Mutating an antibody Fv against a DUF86 domain-containing protein: what each change does at the interface

The chemical problem here is a site that mixes charge, polar groups and a little grease. The target is a bacterial DUF86 domain-containing protein. One helix of the site carries acids (Glu57, Asp61) beside Lys60 and runs into a loop with Tyr62 and Pro63. A second helix offers Lys106 and Asn110, then gives way to a tail of Leu111, Thr112, Pro113, Gly114 and Thr115. A binder has to answer both signs of charge and still find something to hold on the small, mostly uncharged tail. Everything below, structures and binding outcomes alike, is computed; nothing has been measured.

Target sequence: MDKNIVYLRHILLATGKINEYVNRGGRKLFDKDTAIQDALIKQIEIIGEATRKISEEFKKDYPGVPWKKMVGMRDKLVHDYMGVDLEAVWKTAVEDIPELKKLIEKVLENLTPGT

Starting antibody, heavy then light variable domain: VH: DVQLQESGPSLVKPSQTLSLTCSVTGDTIGVAYISWIRKFPGNRLEYMGYVRRSGGTYYNPSLKSRISITRDTSKNQYYLDLNSVTTEDTATYYCANAALKYWGQGTLVTVSA VL: DIVLTQSPATLSVTPGNSVSLSCRASQSISNYLHWYQQKSHESPRLLIKYASESLSGIPSRFRGRGRGTRFRLSINSVETEDFGMYFCQQSVSLPLTFGGGTKLEIK

Co-folded model of the target and the binder:
């Protein structure tokens, strides 16, 4: 199997888990529950890690996917000095991830044959 | 949500170059490659080749050096050139996305003296 | 090149009856087999991908099955709009190849 497809499926799974966590109790549960906060951050990190492993040639074929933003997503959320920007984590999870999930689904549905 | 349309001449003389354009509009995110496929009289389909958005190509060995597939990504246009045509190249020509899910309407090209 | 052999070449059927179309590959292609419908003066329409996955909007009377070298497309209770050509296509290796087609016509 093409390694890029494996990493795309990892990204898709991570976006699904983020949606699940967001829907468990919304913003109020997120604000109170450090386990949910950590879970969302971990899934965003997984998206970045998987995206980094996708080949540059593959990324050039799908320029409408925000590859660079996906790789840098976790870096904007966690600081060594200031800790976690929880507002940014929540906004990423509810605003960016659903759209990203749709983009990745579209890529997977239209994969190139036999290459 | 993506549309493809072939354009070009419908009549080409033997030994000339057949040149076609595929124009792509709409949501292009699922369009990583454009393929060219032709259908001969008698319903035989032949995959001709592709060009990637990044510029890489594949050409069916049956067409060897006669075929060139190029693109202009700023115009979302993709081009087929088939040189040294004979009457055996008479066919309906289609462009399609990489998954062969979205197809143009097809254009009949007749090669005749 | 992978050769796809479709049978029968022509299938005559009365609307309301069910049919099954065959596609055989010259070597194993796993489930990388796709089915298209093409009516007169239209472009091919993808019906089934990966042997058995129907595309959105395809009537449920179309069903695909198979794996390896033997594949079938079933049409339960054929309707008048179903008449036309049907092609199988493999995506395991380049060049992509198509079967010779089955013409579904009214009896």
């Amino acid at each position: 199997m093409d390694k890029n497809i494996v990493y795309l499926r990892h990204i898709l799974l991570a976006t699904g888990k983020i949606n699940e966590y967001v829907n468990r109790g919304g913003r109020k549960l997120f604000d109170k529950d450090t386990a949910i906060q950590d879970a969302l951050i971990k899934q965003i990190e997984i998206i970045g890690e998987a995206t980094r492993k996708i080949s540059e040639e593959f990324k050039k074929d799908y320029p409408g996917v925000p590859w660079k933003k996906m790789v840098g997503m976790r870096d904007k959320l966690v600081h060594d000095y200031m800790g976690v920007d929880l507002e940014a984590v929540w906004k990423t999870a509810v605003e960016d991830i659903p759209e990203l999930k749709k983009l990745i689904e579209k890529v997977l549905e239209n994969l190139t044959p036999g290459t | 949500d993506v549309q493809l349309q072939e354009s070009g001449p419908s009549l080409v003389k033997p030994s000339q170059t057949l040149s076609l354009t595929c124009s792509v509009t709409g949501d292009t995110i699922g369009v990583a490659y454009i393929s060219w496929i032709r259908k001969f009289p008698g319903n035989r389909l032949e995959y001709m080749g592709y060009v990637r958005r990044s510029g890489g190509t594949y050409y069916n060995p049956s067409l060897k050096s006669r075929i060139s597939i190029t693109r202009d990504t700023s115009k979302n246009q993709y081009y087929l050139d088939l040189n040294s045509v004979t009457t055996e190249d008479t066919a309906t020509y289609y462009c399609a996305n990489a998954a062969l899910k979205y197809w143009g309407q097809g254009t009949l090209v007749t090669v005749s003296a | 090149d992978i050769v796809l052999t479709q049978s029968p070449a022509t299938l005559s059927v009365t609307p309301g009856n069910s049919v099954s179309l065959s596609c055989r590959a010259s070597q194993s292609i796993s489930n990388y087999l796709h089915w298209y419908q093409q009516k007169s003066h239209e472009s091919p329409r993808l019906l089934i991908k990966y042997a058995s996955e129907s595309l959105s909007g395809i009537p449920s009377r179309f069903r695909g099955r198979g794996r390896g070298t033997r594949f079938r497309l079933s049409i339960n209770s054929v309707e008048t709009e179903d008449f036309g050509m049907y092609f199988c296509q493999q995506s395991v290796s380049l060049p992509l190849t198509f079967g010779g087609g089955t013409k579904l016509e009214i009896k």

Residues are numbered sequentially along each chain, not by an antibody scheme. In the starting model, the heavy chain does most of the work: Asp27 pairs with target Lys106, Arg52 with target Asp61, and Ile29 sits among Gly64, Val65, Leu103 and Lys106. Each mutant below is compared with the baseline, meaning the best design so far.

1. Light Val92→Thr, in CDR-L3. Carrying this mutation, the binder is predicted to form an interaction with the target that matches that of the baseline, which stays as it is. Val92 only grazes target Gly114, and so does Thr92. Elsewhere, heavy Tyr33 trades its packing against Thr115 for a hydrogen bond to Thr112. Valine and threonine are close in size, which probably explains why so little changes.

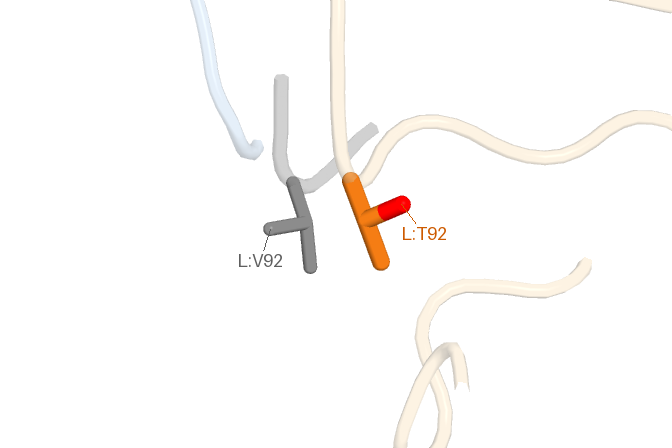
Light Val92→Thr, with the old side chain in gray and the new one in orange; no target residue is close enough to be drawn. The close-ups each come from a single predicted structure, whose polar contacts are dashed; the discussion ignores those that don't recur across predictions.

2. Heavy Ile29→Tyr, Ala32→Ile (both CDR-H1) and Ser54→Arg (CDR-H2). As a result of these mutations, predicted affinity decreases, and the baseline stands. Before, Ile29 nestles against Gly64, Val65, Leu103 and Lys106, Ala32 rests on Tyr62, and Ser54 hydrogen-bonds Asp61. The mutant has no reliable modelled placement, so its new contacts can't be read. All three side chains grow, and crowding is a plausible cause, but the three can't be separated.

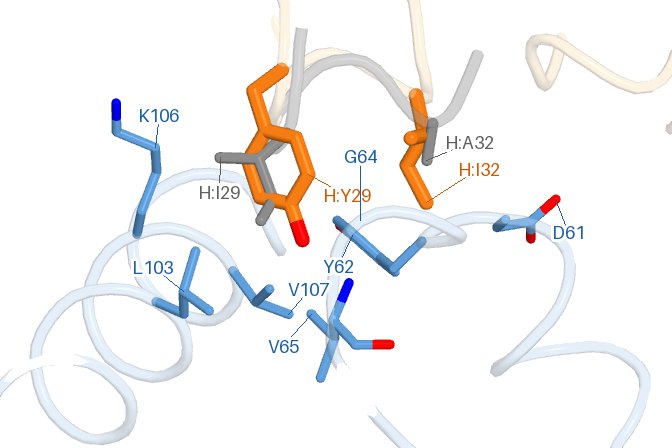
Heavy Ile29→Tyr and Ala32→Ile, near target Asp61, Tyr62, Gly64, Val65, Leu103, Lys106 and Val107.

3. Heavy Ile29→Lys (CDR-H1), heavy Ala99→Ser (CDR-H3) and light Val92→Asn (CDR-L3). In the model, these mutations render the binder less sticky toward the target, so the baseline is kept. Ile29 has its greasy pocket, Ala99 leans on target Asn110, and Val92 is marginal. Again the mutant's pose is too uncertain to list contacts. Lys29 would bring a positive charge close to target Lys106, a likely penalty, though the other two mutations may contribute.

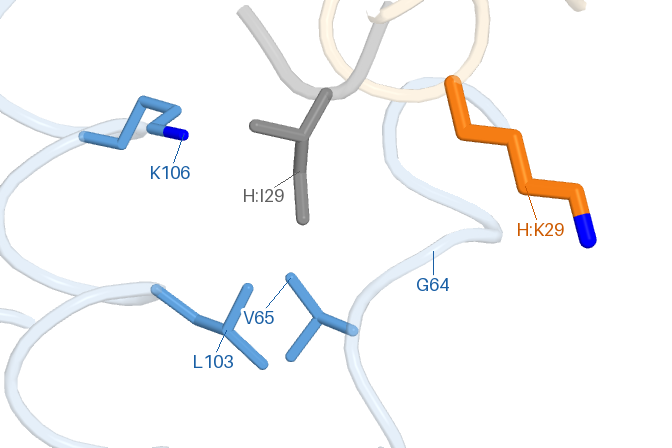
Heavy Ile29→Lys, laid onto the earlier design's pose, near target Gly64, Val65, Leu103 and Lys106.

4. Heavy Asp27→His (CDR-H1), light Ser91→Gly and light Leu94→Glu (both CDR-L3). These mutations are predicted to render the binder less potent at binding the target, and the baseline holds its place. Asp27 forms a salt bridge with target Lys106, while the two light-chain residues make only light contact around Pro113, Gly114 and Thr115. No trustworthy pose emerges for the mutant. Histidine can't supply aspartate's negative charge to Lys106, which may be part of the loss.

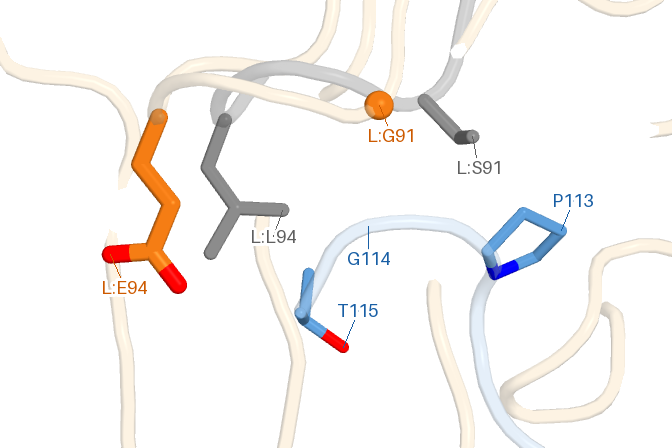
Light Ser91→Gly and Leu94→Glu, near target Pro113, Gly114 and Thr115.

5. Heavy Tyr50→Trp, heavy Ser54→Ile (both CDR-H2) and light Leu94→Ile (CDR-L3). Carrying these, the binder is expected to form a weaker interaction with the target than the baseline does, so none is carried forward. Tyr50 packs against target Thr115, and Ser54 hydrogen-bonds Asp61. The new arrangement isn't predicted with any confidence. Isoleucine has no polar group to offer Asp61, so position 54 is a reasonable suspect, but not a proven one.

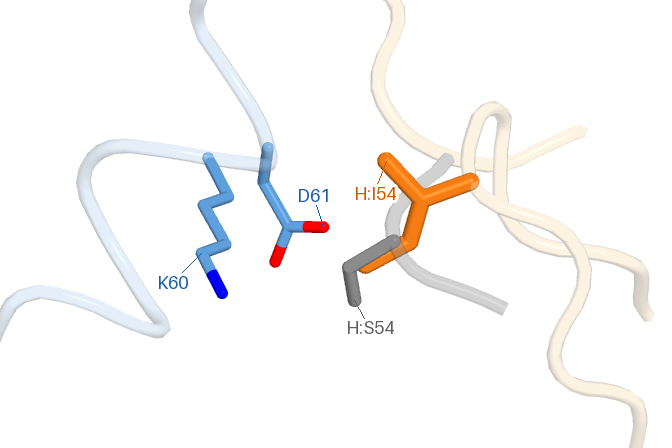
Heavy Ser54→Ile, near target Lys60 and Asp61.

6. Heavy Val31→Gly, heavy Tyr33→Lys (both CDR-H1) and light Val92→Thr (CDR-L3). As a result of these mutations, predicted affinity increases by a large margin, and this mutant becomes the baseline. Val31 had slight contact with Asp61; Gly31 has none that lasts. Tyr33 packed against Thr115; Lys33 hydrogen-bonds Thr112 instead. Heavy Ile29 resettles, leaving Gly64 and Leu103 for Tyr62 and Val107, and its backbone hydrogen-bonds Asn110. Thr92 did nothing alone in mutant 1, so the gain probably needs the heavy-chain changes, which aren't separated from each other.

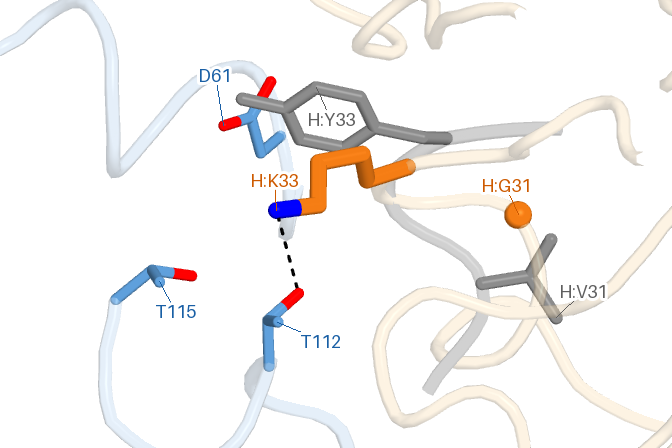
Heavy Tyr33→Lys and Val31→Gly, near target Asp61, Thr112 and Thr115.

7. Heavy Ile29→Leu, in CDR-H1. In the model, this mutation renders the binder less sticky toward the target, and the baseline keeps isoleucine. Leu29 still touches Tyr62, Lys106 and Val107, and its backbone still hydrogen-bonds Asn110, but the side-chain packing against Asn110 is gone. So is a backbone-to-backbone hydrogen bond between light Ser91 and target Thr115. The two residues are equally greasy, so the difference in branching is the likely cause.

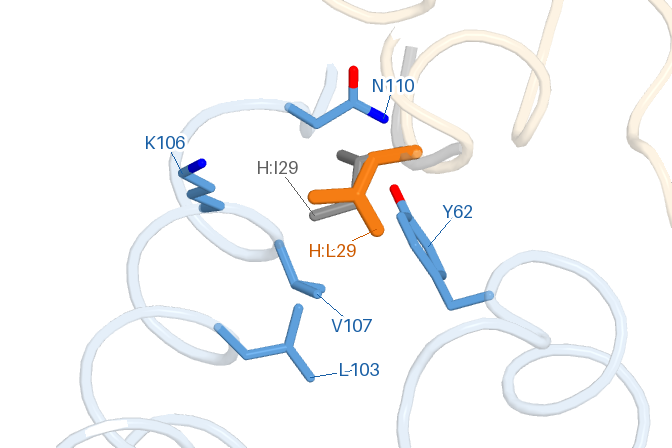
Heavy Ile29→Leu, near target Tyr62, Leu103, Lys106, Val107 and Asn110.

8. Heavy Ser54→Asp, in CDR-H2. This mutation is predicted to render the binder far less potent at binding the target, and it is dropped. In the baseline, Ser54 hydrogen-bonds target Asp61 through both its side chain and its backbone. With Asp54 the model finds no dependable pose. The probable reason is simple charge repulsion: a new acid is placed beside Asp61, with Glu57 close by. This is a single mutation, so the loss belongs to it.

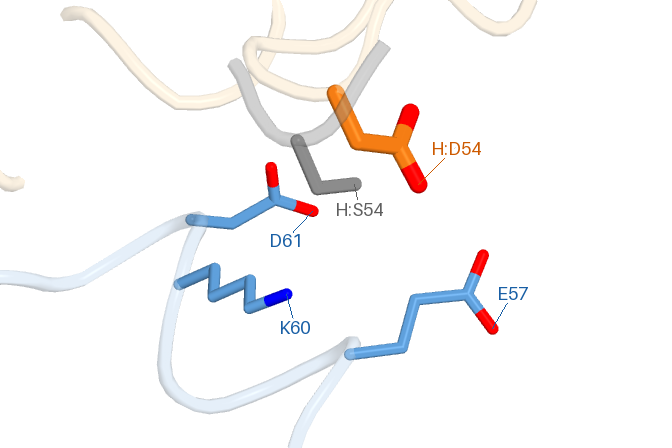
Heavy Ser54→Asp, near target Glu57, Lys60 and Asp61.

9. Heavy Ser54→Arg (CDR-H2), Ala98→Gly and Ala99→Asn (both CDR-H3). Carrying these, the binder is predicted to form a much weaker interaction with the target than the baseline does, and the baseline is unchanged. On paper the contacts look rich: Arg54 makes salt bridges with Glu57 and Asp61, and the Asn99 side chain hydrogen-bonds the backbone of Glu109. Against that, Gly98 loses Ala98's packing on Asn110, light Ser91 loses its backbone bond to Thr115, and the whole pose shifts. Perhaps the new salt bridges cost more in rearrangement than they return.

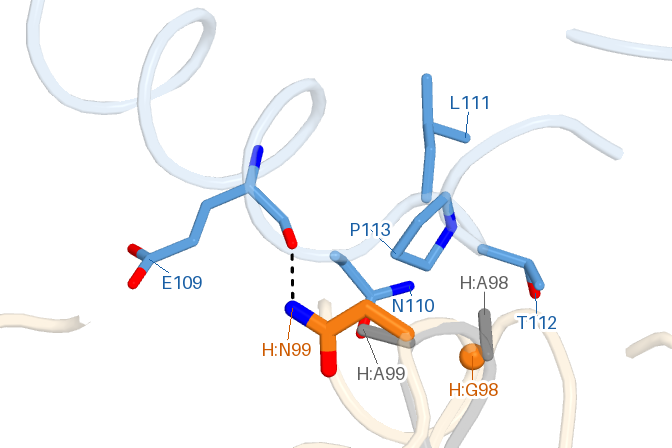
Heavy Ala99→Asn and Ala98→Gly, near target Glu109, Asn110, Leu111, Thr112 and Pro113.

10. Light Tyr32→Ala, in CDR-L1. As a result of this mutation, predicted affinity decreases sharply, and the tyrosine stays. Tyr32 packs against target Gly114; Ala32 has no lasting contact with the target. On the heavy chain, Ala32 loses its packing on Asp61 and Arg53 its hydrogen bond to Asp61's backbone, while Ile29 and Ala32 pick up backbone bonds to Gly64 and Asp61. Removing a large aromatic ring likely leaves the target's tail poorly covered.

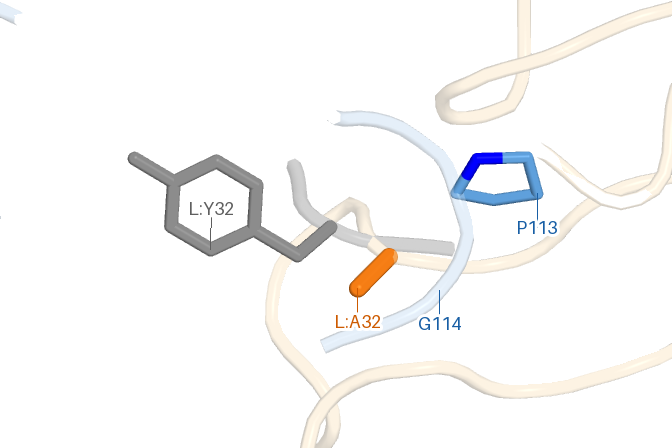
Light Tyr32→Ala, near target Pro113 and Gly114.

11. Heavy Gly30→Leu, in CDR-H1. In the model, this mutation renders the binder less sticky toward the target, so Gly30 remains in the baseline. Gly30 merely brushes target Asn110, whereas Leu30 packs against it, and heavy Asp27 gains contact with Lys106. More contact and a worse prediction: the contacts don't explain this one.

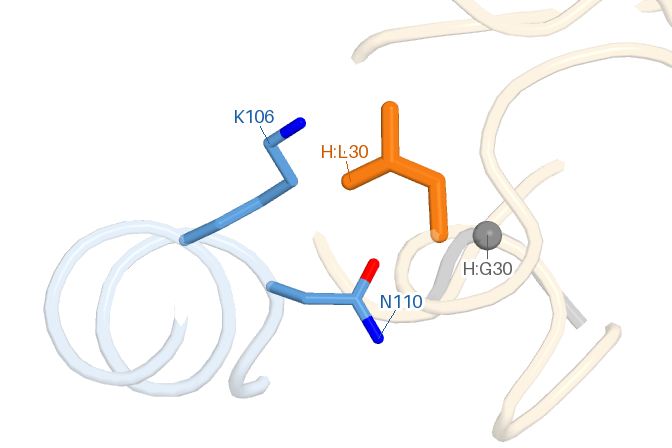
Heavy Gly30→Leu, near target Lys106 and Asn110.

12. Heavy Ala32→Arg (CDR-H1), heavy Ser54→Thr (CDR-H2) and light Tyr50→Asn (CDR-L2). These mutations are expected to render the binder far less potent at binding the target, and the baseline stays put. Ala32 sits against Asp61 and Tyr62, Ser54 holds Asp61, and light Tyr50 packs against Pro113. The mutant's contacts can't be modelled reliably. Arginine is much bulkier than alanine and may not fit at 32, but the shares of blame are unknown.

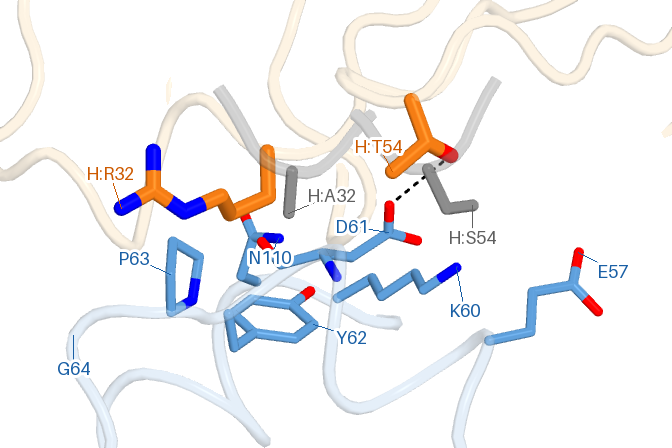
Heavy Ala32→Arg and Ser54→Thr, near target Glu57, Lys60, Asp61, Tyr62, Pro63, Gly64 and Asn110.

13. Heavy Gly30→Arg, heavy Ala32→Tyr (both CDR-H1) and light Leu96→Met (CDR-L3). Carrying these, the binder is predicted to form a far weaker interaction with the target than the baseline does, and it is set aside. Gly30 and light Leu96 make only faint contact, with Asn110 and with Thr112 and Thr115 respectively, while Ala32 is snug against Asp61 and Tyr62. No firm pose results. Bulk at position 32 is again a fair suspicion, not an isolated cause.

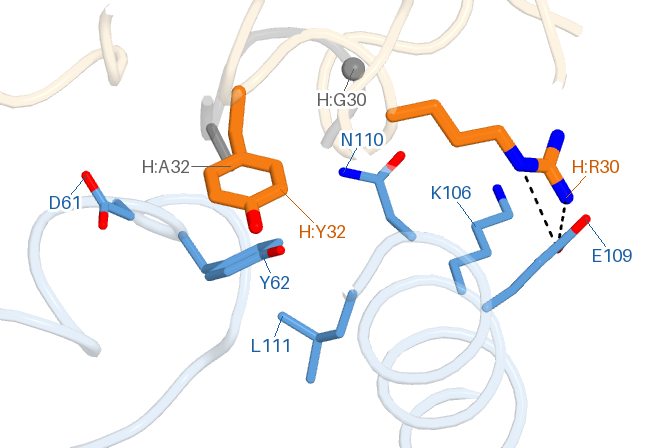
Heavy Ala32→Tyr and Gly30→Arg, near target Asp61, Tyr62, Lys106, Glu109, Asn110 and Leu111.

14. Light Tyr50→Arg, in CDR-L2. As a result of this mutation, predicted affinity increases, and Arg50 joins the baseline. Tyr50 packs against target Pro113, and Arg50 does the same, while light Tyr32 now reaches Pro113 too. Arginine's long carbon chain can plausibly cover a proline as a tyrosine ring does, so the contact survives the swap and Tyr32 adds to it.

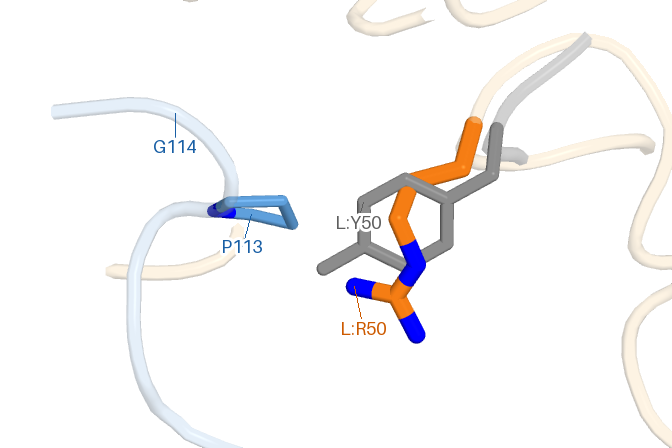
Light Tyr50→Arg, near target Pro113 and Gly114.

15. Heavy Asp27→Gln, in CDR-H1. In the model, this mutation renders the binder much less sticky toward the target, and Asp27 is retained. In this baseline Asp27 has no steady contact, although the starting model pairs it with Lys106; the mutant gives no dependable pose. Glutamine is polar but uncharged, so losing the attraction to Lys106 is the likely cause, though the contacts alone don't account for so large a drop.

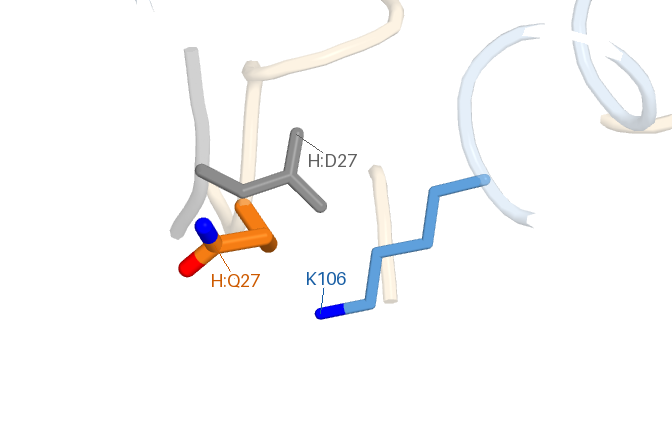
Heavy Asp27→Gln, near target Lys106.

16. Heavy Gly30→Tyr, in CDR-H1. This mutation is predicted to render the binder more potent at binding the target, and Tyr30 enters the baseline. Where Gly30 only brushed Asn110, Tyr30 packs against it, and heavy Ser54 gains contact with Glu57. Leu30 also packed against Asn110 and fared worse, so filling the space isn't enough; tyrosine's aromatic ring and hydroxyl may suit this polar neighbour better.

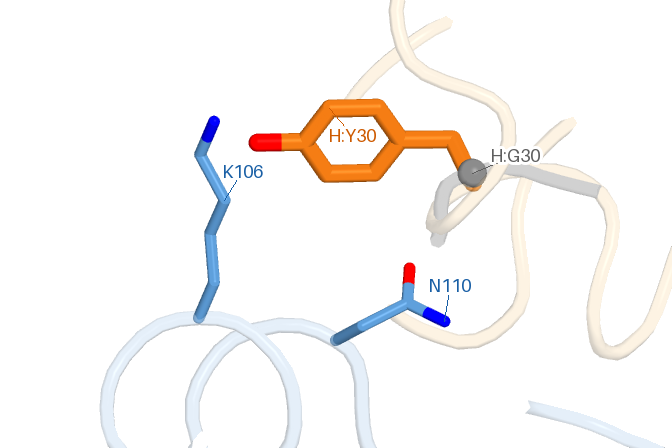
Heavy Gly30→Tyr, near target Lys106 and Asn110.

17. Heavy Arg53→Met (CDR-H2), Ala98→Ser and Ala99→Val (both CDR-H3). Carrying these, the binder is expected to form a weaker interaction with the target than the baseline does, and the baseline is kept. Met53 still packs against Asp61 and Pro63 but loses the side-chain hydrogen bond to Asp61's backbone. Ser98 gains hydrogen bonds to Asn110 and Thr112. Val99 reaches Leu111 but gives up its backbone pairing with Asn110, and light Ser91 loses its own with Thr115. The lost polar contacts probably outweigh the new ones, without showing which mutation matters most.

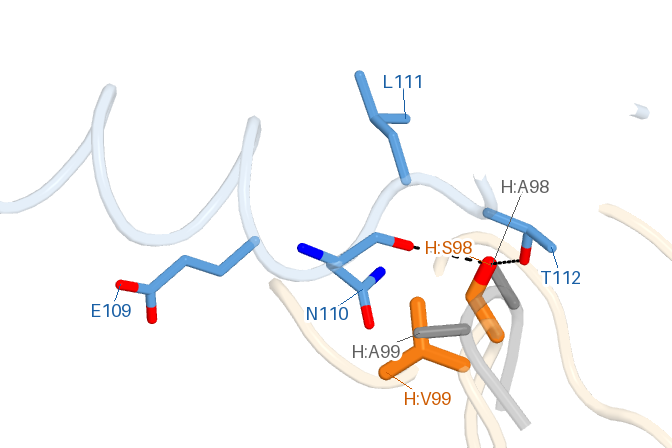
Heavy Ala99→Val and Ala98→Ser, near target Glu109, Asn110, Leu111 and Thr112.

The best design overall is therefore the mutant from paragraph 16. It carries heavy Gly30→Tyr, Val31→Gly and Tyr33→Lys with light Tyr50→Arg and Val92→Thr, and its predicted binding is far better than the start's.

Final antibody, heavy then light variable domain: VH: DVQLQESGPSLVKPSQTLSLTCSVTGDTIYGAKISWIRKFPGNRLEYMGYVRRSGGTYYNPSLKSRISITRDTSKNQYYLDLNSVTTEDTATYYCANAALKYWGQGTLVTVSA VL: DIVLTQSPATLSVTPGNSVSLSCRASQSISNYLHWYQQKSHESPRLLIKRASESLSGIPSRFRGRGRGTRFRLSINSVETEDFGMYFCQQSTSLPLTFGGGTKLEIK

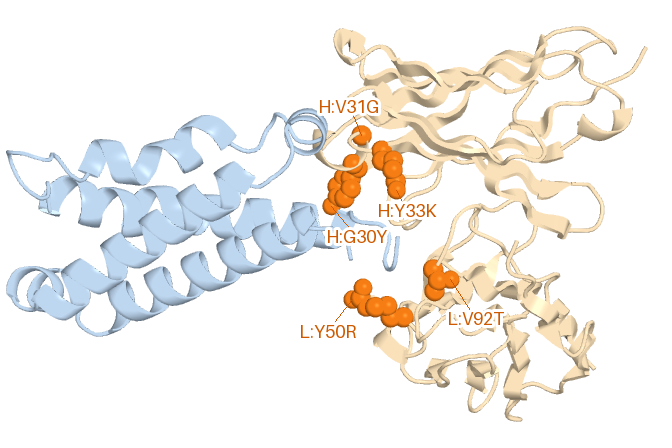
The whole final complex, target in pale blue and binder in pale orange, with the side chains that differ from the start shown as orange spheres.

What does this target want from a binder? The predictions favor an acid at heavy 27, facing target Lys106: the uncharged glutamine loses badly on its own. They favor isoleucine at heavy 29, where even leucine costs something. At heavy 30, tyrosine against Asn110 helps and leucine doesn't. Lysine at heavy 33, bonded to Thr112, belongs to the largest gain, though it arrived with Gly31.

Around target Asp61, keep heavy Arg52, which was never varied, and a small hydroxyl residue at heavy 54. Aspartate there is clearly bad; arginine, isoleucine and threonine lost only in company. Keep heavy 32 small, with the same caveat, since every larger residue was tried alongside others. The CDR-H3 alanines at 98 and 99 also look best left alone, but no mutant tests either by itself.

On the light chain, the predictions favor an aromatic ring at 32 and a long side chain at 50, both covering the Pro113 region. Position 92 tolerates threonine. Above all, don't count contacts: Leu30 and Arg54 both added some, and both mutants were still predicted to bind worse.